# Side-chain preferences at the interface of a minibinder and a DUF7344 domain

The target, a DUF7344 domain-containing protein from Haladaptatus, has the sequence: MTNSPNVSDDTTAQLDQIFDILAHNHRRHALSYLIARDDGVASITELLECVGESAPDGVTGDTDSESTKNLQLSLTHIHLPKMDAAGIIDYDTRSETAHYHETRRLEQYLALAEKIGVQG

The starting design, a 65-residue minibinder, has the sequence: NEPQPGETEEERIARLRFNLRMARLMLEILRAKLKRTKDPEKRRTIRTWIAEYERYARFLERELA

In silico complex, binder last:
Amino acid sequence: MTNSPNVSDDTTAQLDQIFDILAHNHRRHALSYLIARDDGVASITELLECVGESAPDGVTGDTDSESTKNLQLSLTHIHLPKMDAAGIIDYDTRSETAHYHETRRLEQYLALAEKIGVQG
Amino acid sequence: NEPQPGETEEERIARLRFNLRMARLMLEILRAKLKRTKDPEKRRTIRTWIAEYERYARFLERELA
Repeated sequence: MTNSPNVSDDTTAQLDQIFDILAHNHRRHALSYLIARDDGVASITELLECVGESAPDGVTGDTDSESTKNLQLSLTHIHLPKMDAAGIIDYDTRSETAHYHETRRLEQYLALAEKIGVQG
Repeated sequence: NEPQPGETEEERIARLRFNLRMARLMLEILRAKLKRTKDPEKRRTIRTWIAEYERYARFLERELA
């Protein structure tokens, strides 16, 4: 009786995991950069520059070194490891590179999340 | 739906709200697609997806209540 032929707990867990990754603007920007790369590969330095350039305001010339360090720490210790654990990227801490892996409907979800991120 | 290490309650609520908005947007898209789809097999597939996102959204709504 309780067999749901069309919905499963595995699907819910997959949605939780993917949507959680896409909920943070830095993770979305890093993914967008990786997707745009011909080989899907970027160094930590490249990702940090990409994400750091998406400052919230039009005045961007002055980078706070404390703010940049916090971004680097969160990117390398929180964001990239989360994306790796979800199977969306391979994050290699020794070579300091990330490699994007095509996943189910990720690019469609990313486009929707970008709209939500702006509004929320 | 898994707890995140070191996640605060505020961060968890924000995450669940984002996930709920994502699910609701997918439902809008799929419901509109179902209205325009005539092929019975395609309609069945779309209804399956709708049920999946509906179940997920209801779970999130209960968690946020």

The site is mostly helical. Near the target's N-terminus, it includes the hydrophobic L15, F19, L22 and A23 and the acidic D16 and D20. Near the C-terminus, it includes Y109, L112, A113 and I116, preceded by a loop bearing R104 and R105. Every structure and binding outcome described here is computed rather than measured.

Edits always refer to the binder. Each variant is made from, and compared with, the best design so far, called the template. The first template is the starting design, which cannot be placed on the target with confidence.

## The central parts of the binder's helices

W49→E is predicted to strengthen binding greatly. The binder now adopts a defined pose, in which E49, on helix 2, forms a salt bridge with target R105. A carboxylate complements arginine's positive charge as tryptophan cannot, and this pairing plausibly helps to position the helix. The variant becomes the template.

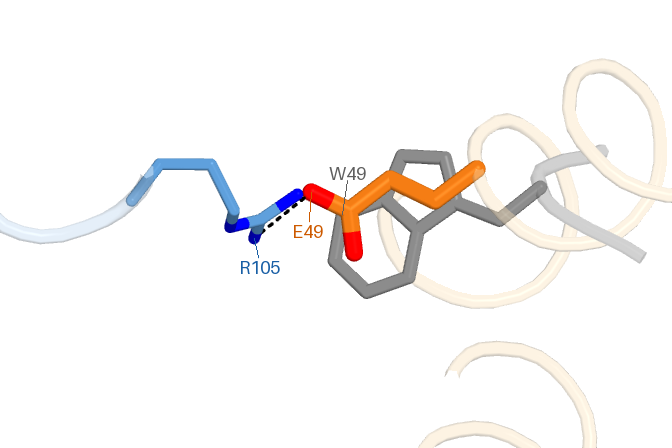
W49→E beside target R105, with the old side chain in gray, the new one in orange and target residues in blue. These views use one predicted model apiece and draw its polar contacts as dashes; the text counts only contacts that most of the models share.

L27→I is predicted to be neutral. Neither side chain at this helix 1 position makes lasting contact with the target, so exchanging one aliphatic isomer for the other probably leaves the interface undisturbed. The template keeps L27.

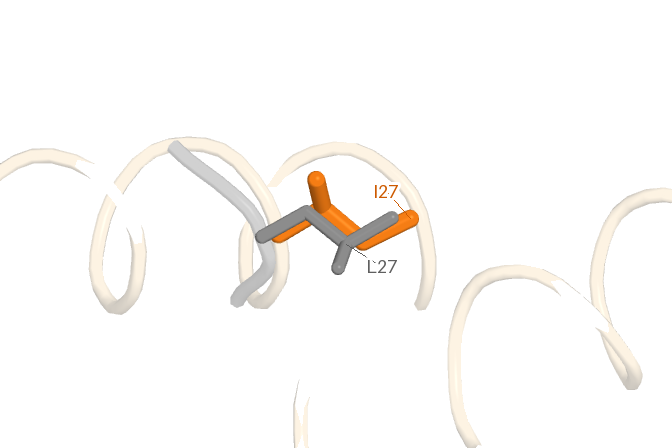
L27→I, with no target residue near enough to be drawn.

With F18→Y + E49→Q, the modelled interface deteriorates sharply, and no reliable pose remains. In the template, F18 of helix 1 rests against target L22, A23, A113 and I116, a nonpolar patch that may accommodate a hydroxyl poorly. Glutamine, meanwhile, lacks the charge needed for the salt bridge to target R105. Either edit could be responsible, and neither is kept.

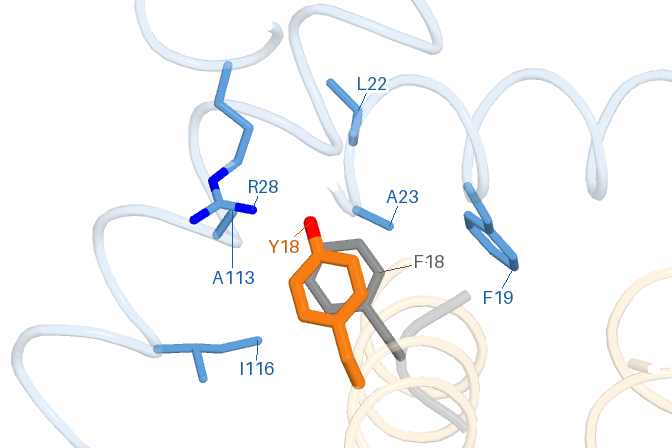
F18→Y among target F19, L22, A23, R28, A113 and I116.

## Helix 2 and the target's N-terminal region

Y56→H is expected to hurt considerably. The tyrosine, on helix 2, lies across target T12, L15, D16 and F19 and hydrogen-bonds to D16. Histidine preserves that bond but loses L15 and F19. Elsewhere, binder Y53 gains contact with target F19, while binder N19 loses its hydrogen bond to target D16 and binder R55 leaves target S8. The smaller, more polar ring seems unable to cover the hydrophobic surface, and Y56 stays.

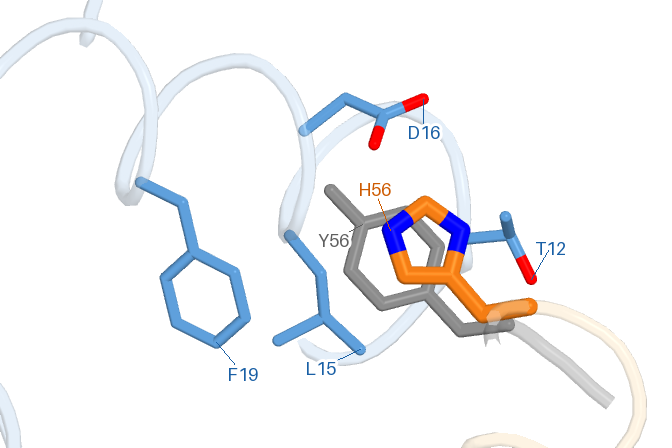
Y56→H near target T12, L15, D16 and F19.

F18→Y + A23→P is predicted to be strongly deleterious and is discarded. The binder can no longer be placed with confidence. Binder A23 only grazes target F19, but a proline there removes a backbone hydrogen-bond donor and may distort helix 1. Since tyrosine again arrives with a second edit, its own cost remains unresolved.

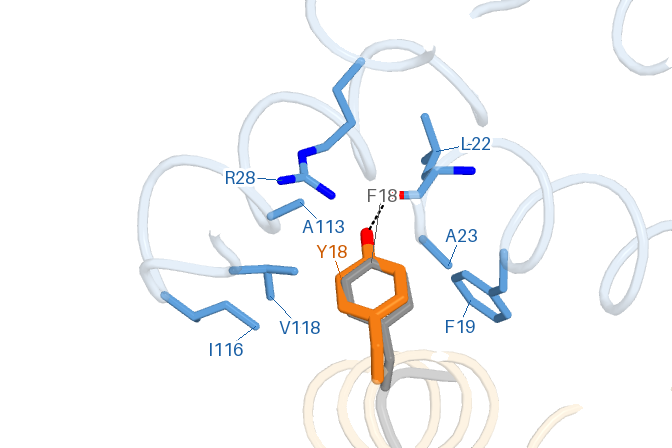
F18→Y with target F19, L22, A23, R28, A113 and I116 around it.

E49→D + Y56→L is expected to give a much weaker binder, so the template is unchanged. Aspartate still forms a salt bridge with target R105 and also engages R104. Leucine retains target T12, L15 and F19 but loses both the packing and the hydrogen bond at D16. Together with the histidine result, this suggests that position 56 needs both a hydrophobic surface and a polar tip, although the shorter acid at 49 may share the blame.

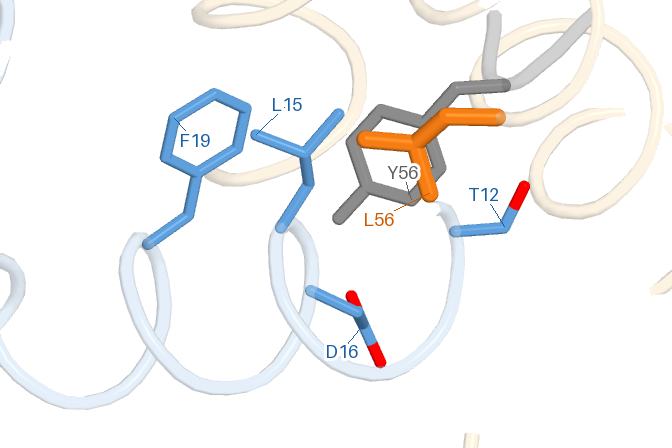
Y56→L beside target T12, L15, D16 and F19.

With E2→N + F59→W, the modelled interface improves. Position 2 lies in the N-terminal loop and has no persistent target contact in either form. On helix 2, F59 touches only target T12, whereas the larger indole extends to D16 as well. That added coverage is the likelier explanation, though the edits are not tested separately. Both enter the template.

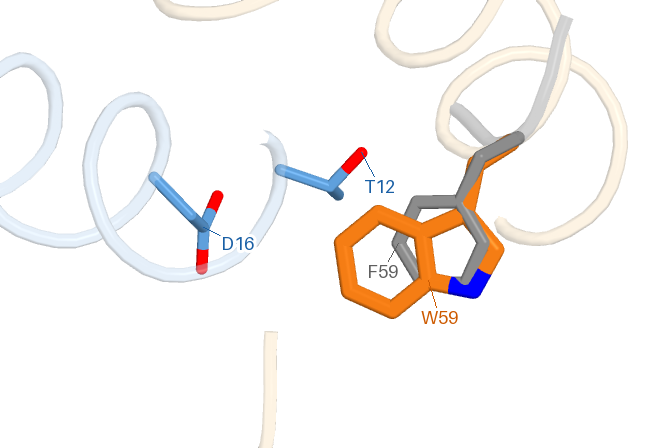
F59→W next to target T12 and D16.

Y56→K is predicted to weaken binding severely, leaving the pose uncertain. Lysine could in principle pair with target D16, but its thin, flexible chain is a poor substitute for a ring lying over target L15 and F19. An opposite charge alone appears insufficient here, and the tyrosine is retained.

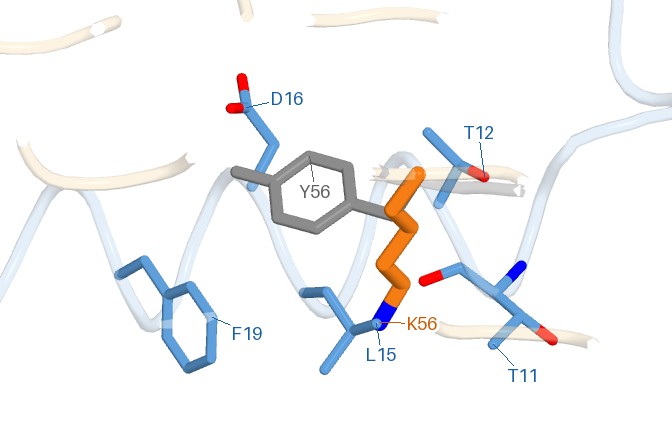
Y56→K overlaid on the template's pose, near target T11, T12, L15, D16 and F19.

## The helices and the target's C-terminal region

F18→I + L25→R is expected to hurt and is not adopted. Isoleucine makes none of phenylalanine's contacts, perhaps because it is too short to reach the patch. Arginine still lies against target L112 and I116, as L25 does, but brings a charge to a nonpolar surface. Along helix 1, binder R21, M22 and M26 lose target I116, A113 and R105, respectively. New polar links from binder N1, E49 and E52 to target D16, Q108 and R105, in that order, apparently do not compensate.

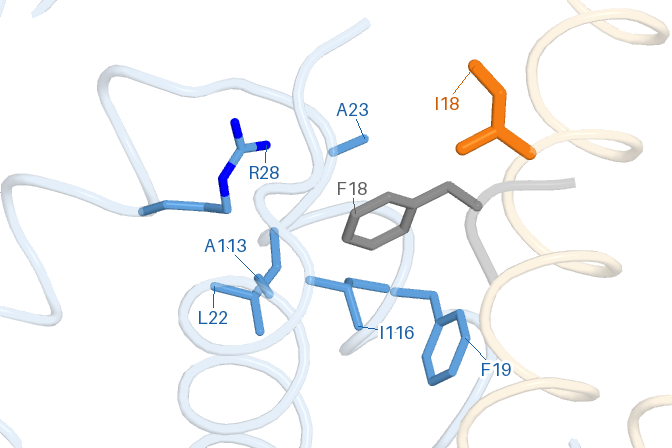
F18→I among target F19, L22, A23, R28, A113 and I116.

N1→D + I29→V is predicted to be deleterious. The terminal residue has no stable contact with the target before or after. I29, further along helix 1, packs against target L112, whereas valine, one carbon shorter, merely brushes target Q108. Lost hydrophobic reach is a reasonable explanation, although an effect of the added charge cannot be excluded. Both edits are dropped.

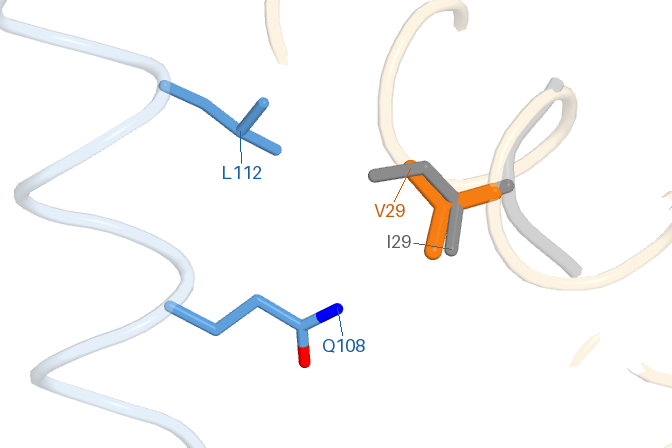
I29→V near target Q108 and L112.

E49→W + W59→F is predicted to weaken binding markedly. These edits restore the starting residues at both positions. Tryptophan only skims target R104 and R105, with no salt bridge, and phenylalanine keeps target T12 but gives up D16. Binder R15 also loses its salt bridge to target D20. The result agrees with the earlier gains at these positions, and the template retains E49 and W59.

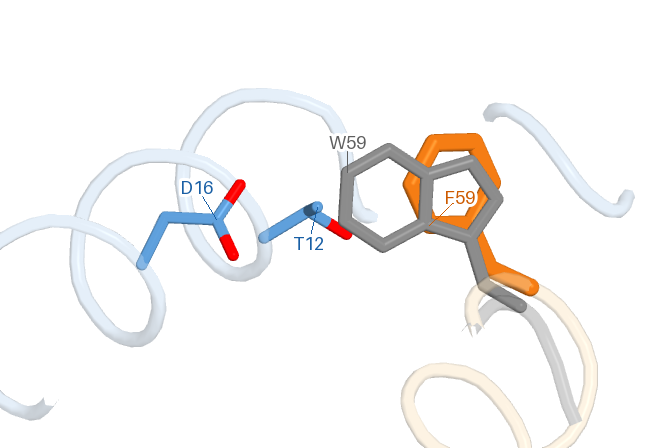
W59→F beside target T12 and D16.

F18→M + E52→L is expected to yield a far weaker binder, for which no dependable pose emerges. Methionine is hydrophobic but lacks the rigid, flat face that F18 presents to its patch. Leucine replaces a helix 2 glutamate that rests on target T11. The two effects cannot be separated, and the variant is set aside.

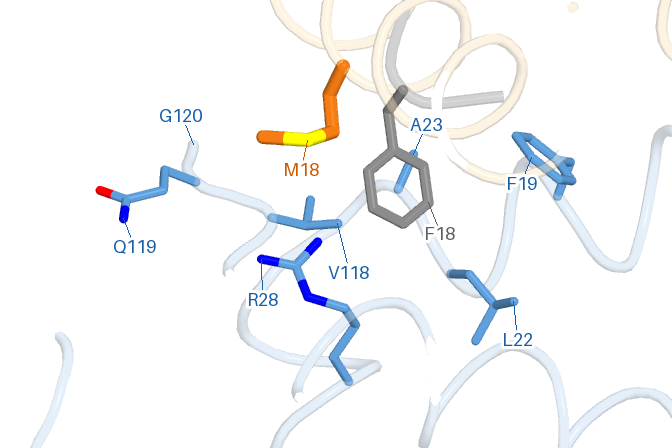
F18→M near target F19, L22, A23, R28 and V118.

## Around target D16 and D20

Under Q4→V + R15→M, the modelled interface deteriorates substantially. Q4, in the binder's loop, hydrogen-bonds to target D20 and K82, while valine has no lasting contact. On helix 1, methionine still touches target D20 but cannot reproduce the salt bridge made by R15. Both edits thus remove a polar partner from the same carboxylate, a loss that the new contact between binder R55 and target V7 seemingly does not offset. Neither is carried forward.

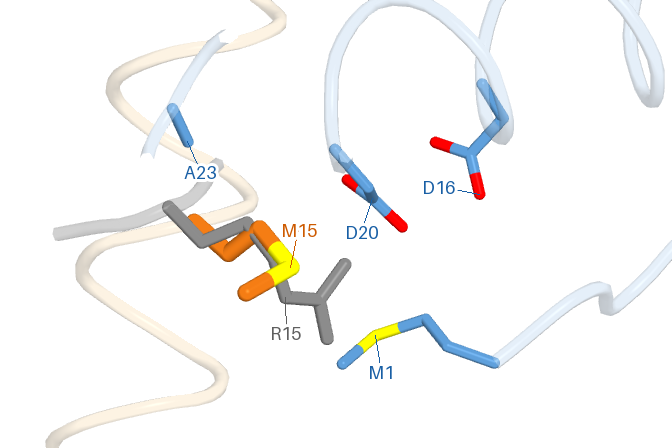
R15→M near target M1, D16, D20 and A23.

N19→K + L60→M is predicted to be beneficial. Binder N19, on helix 1, hydrogen-bonds to target D16 and touches target F19. Lysine keeps the F19 contact, lies against target D20 and forms salt bridges with both D16 and D20. Position 60, on helix 2, makes only glancing contact with target D16 as either residue. The lysine is therefore the more probable source of the gain, though it is not tested alone. The variant becomes the template.

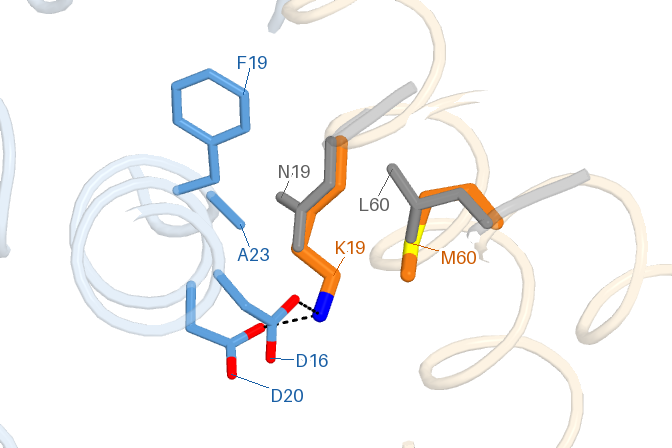
N19→K + L60→M with target D16, F19, D20 and A23.

## Along helix 1

F18→K + E49→S is expected to hurt badly, and the pose becomes indeterminate. Lysine puts a charge where the phenyl ring meets nonpolar target residues. Serine is too short and uncharged to replace E49, which in this template bridges both target R104 and R105. Either change could be costly, and both are rejected.

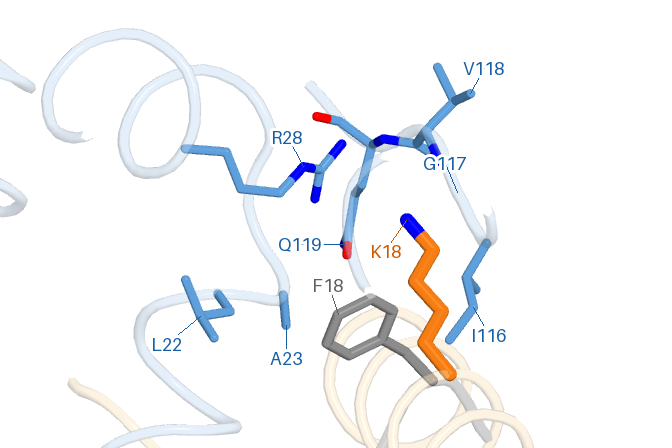
F18→K overlaid on the template's pose, near target L22, A23, R28 and I116.

F18→D + L25→M is predicted to be highly deleterious, so the template stands. The short, charged aspartate has no sustained target contact, and methionine keeps target I116 but loses L112. Binder M22 separates from target Y109 and L112, and binder R21 from target I116. Although binder E52 gains a salt bridge to target R105 and binder Y53 reaches target F19, the pattern suggests a general loosening of helix 1.

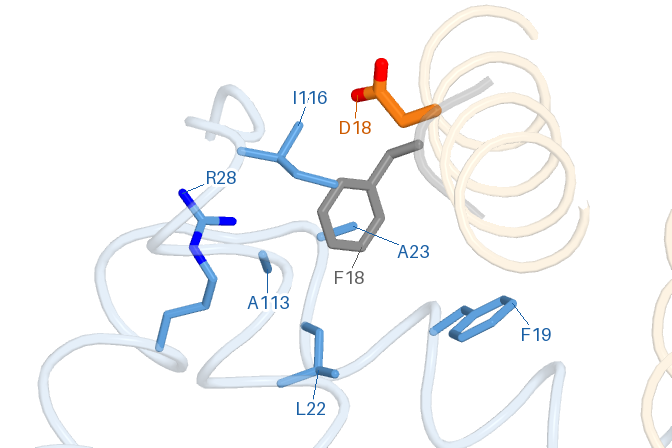
F18→D among target F19, L22, A23, R28, A113 and I116.

M22→Y + W59→N is predicted to weaken binding greatly, with no trustworthy pose remaining. Binder M22 sits at the centre of the hydrophobic surface, among target F19, Y109, L112, A113 and I116, where a rigid tyrosine may not fit. Asparagine offers far less surface than tryptophan to target T12 and D16. Their individual costs are unknown, and neither edit is kept.

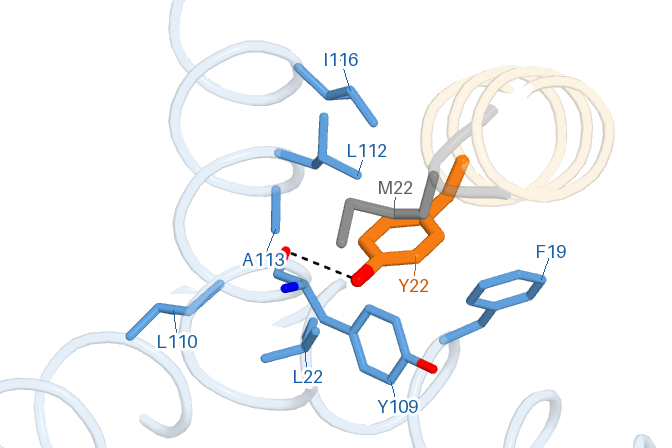
M22→Y among target F19, L22, Y109, L112, A113 and I116.

E11→T is expected to make little difference. Neither residue at this early position in helix 1 engages the target consistently, which probably explains why the charge is dispensable. The template keeps E11.

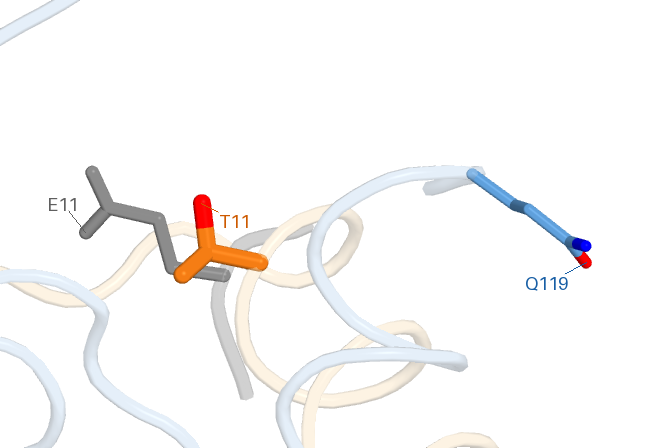
E11→T near target Q119.

## What the predictions favor

The best design carries E2→N + N19→K + W49→E + F59→W + L60→M. It has a confidently modelled interface and is expected to be a much stronger binder than the starting design.

Its sequence is: NNPQPGETEEERIARLRFKLRMARLMLEILRAKLKRTKDPEKRRTIRTEIAEYERYARWMERELA

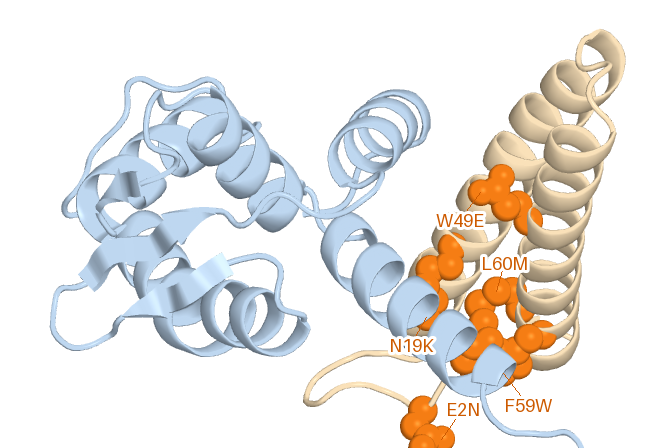
The final complex, with the target in pale blue, the binder in pale orange and side chains that differ from the start as orange spheres.

The predictions favor a hydrophobic face on helix 1. Binder F18 covers target L22, A23, A113 and I116, and the flexible M22 fits between target F19 and the C-terminal helix. Binder L25, M26 and I29 continue this face over target L112. Every variant replacing F18 fares worse, although each carries a second edit.

At the borders of this face, the models favor complementary charges: glutamate at binder position 49 for target R104 and R105, and basic residues at 15 and 19 for target D20, with K19 also reaching D16.

On helix 2, they favor large aromatics with polar groups. Binder Y56 covers target L15 and F19 while hydrogen-bonding to D16, and W59 spans target T12 and D16. Binder Y53, which is never edited, touches target L15 and hydrogen-bonds to R105 and Y109.

The predictions argue against shortening or charging the hydrophobic side chains, replacing Y56, putting proline in helix 1, and removing the polar partners of target R105 or D20. Binder positions 11 and 27, which lack steady target contacts, tolerate the edits tried but offer no predicted gain.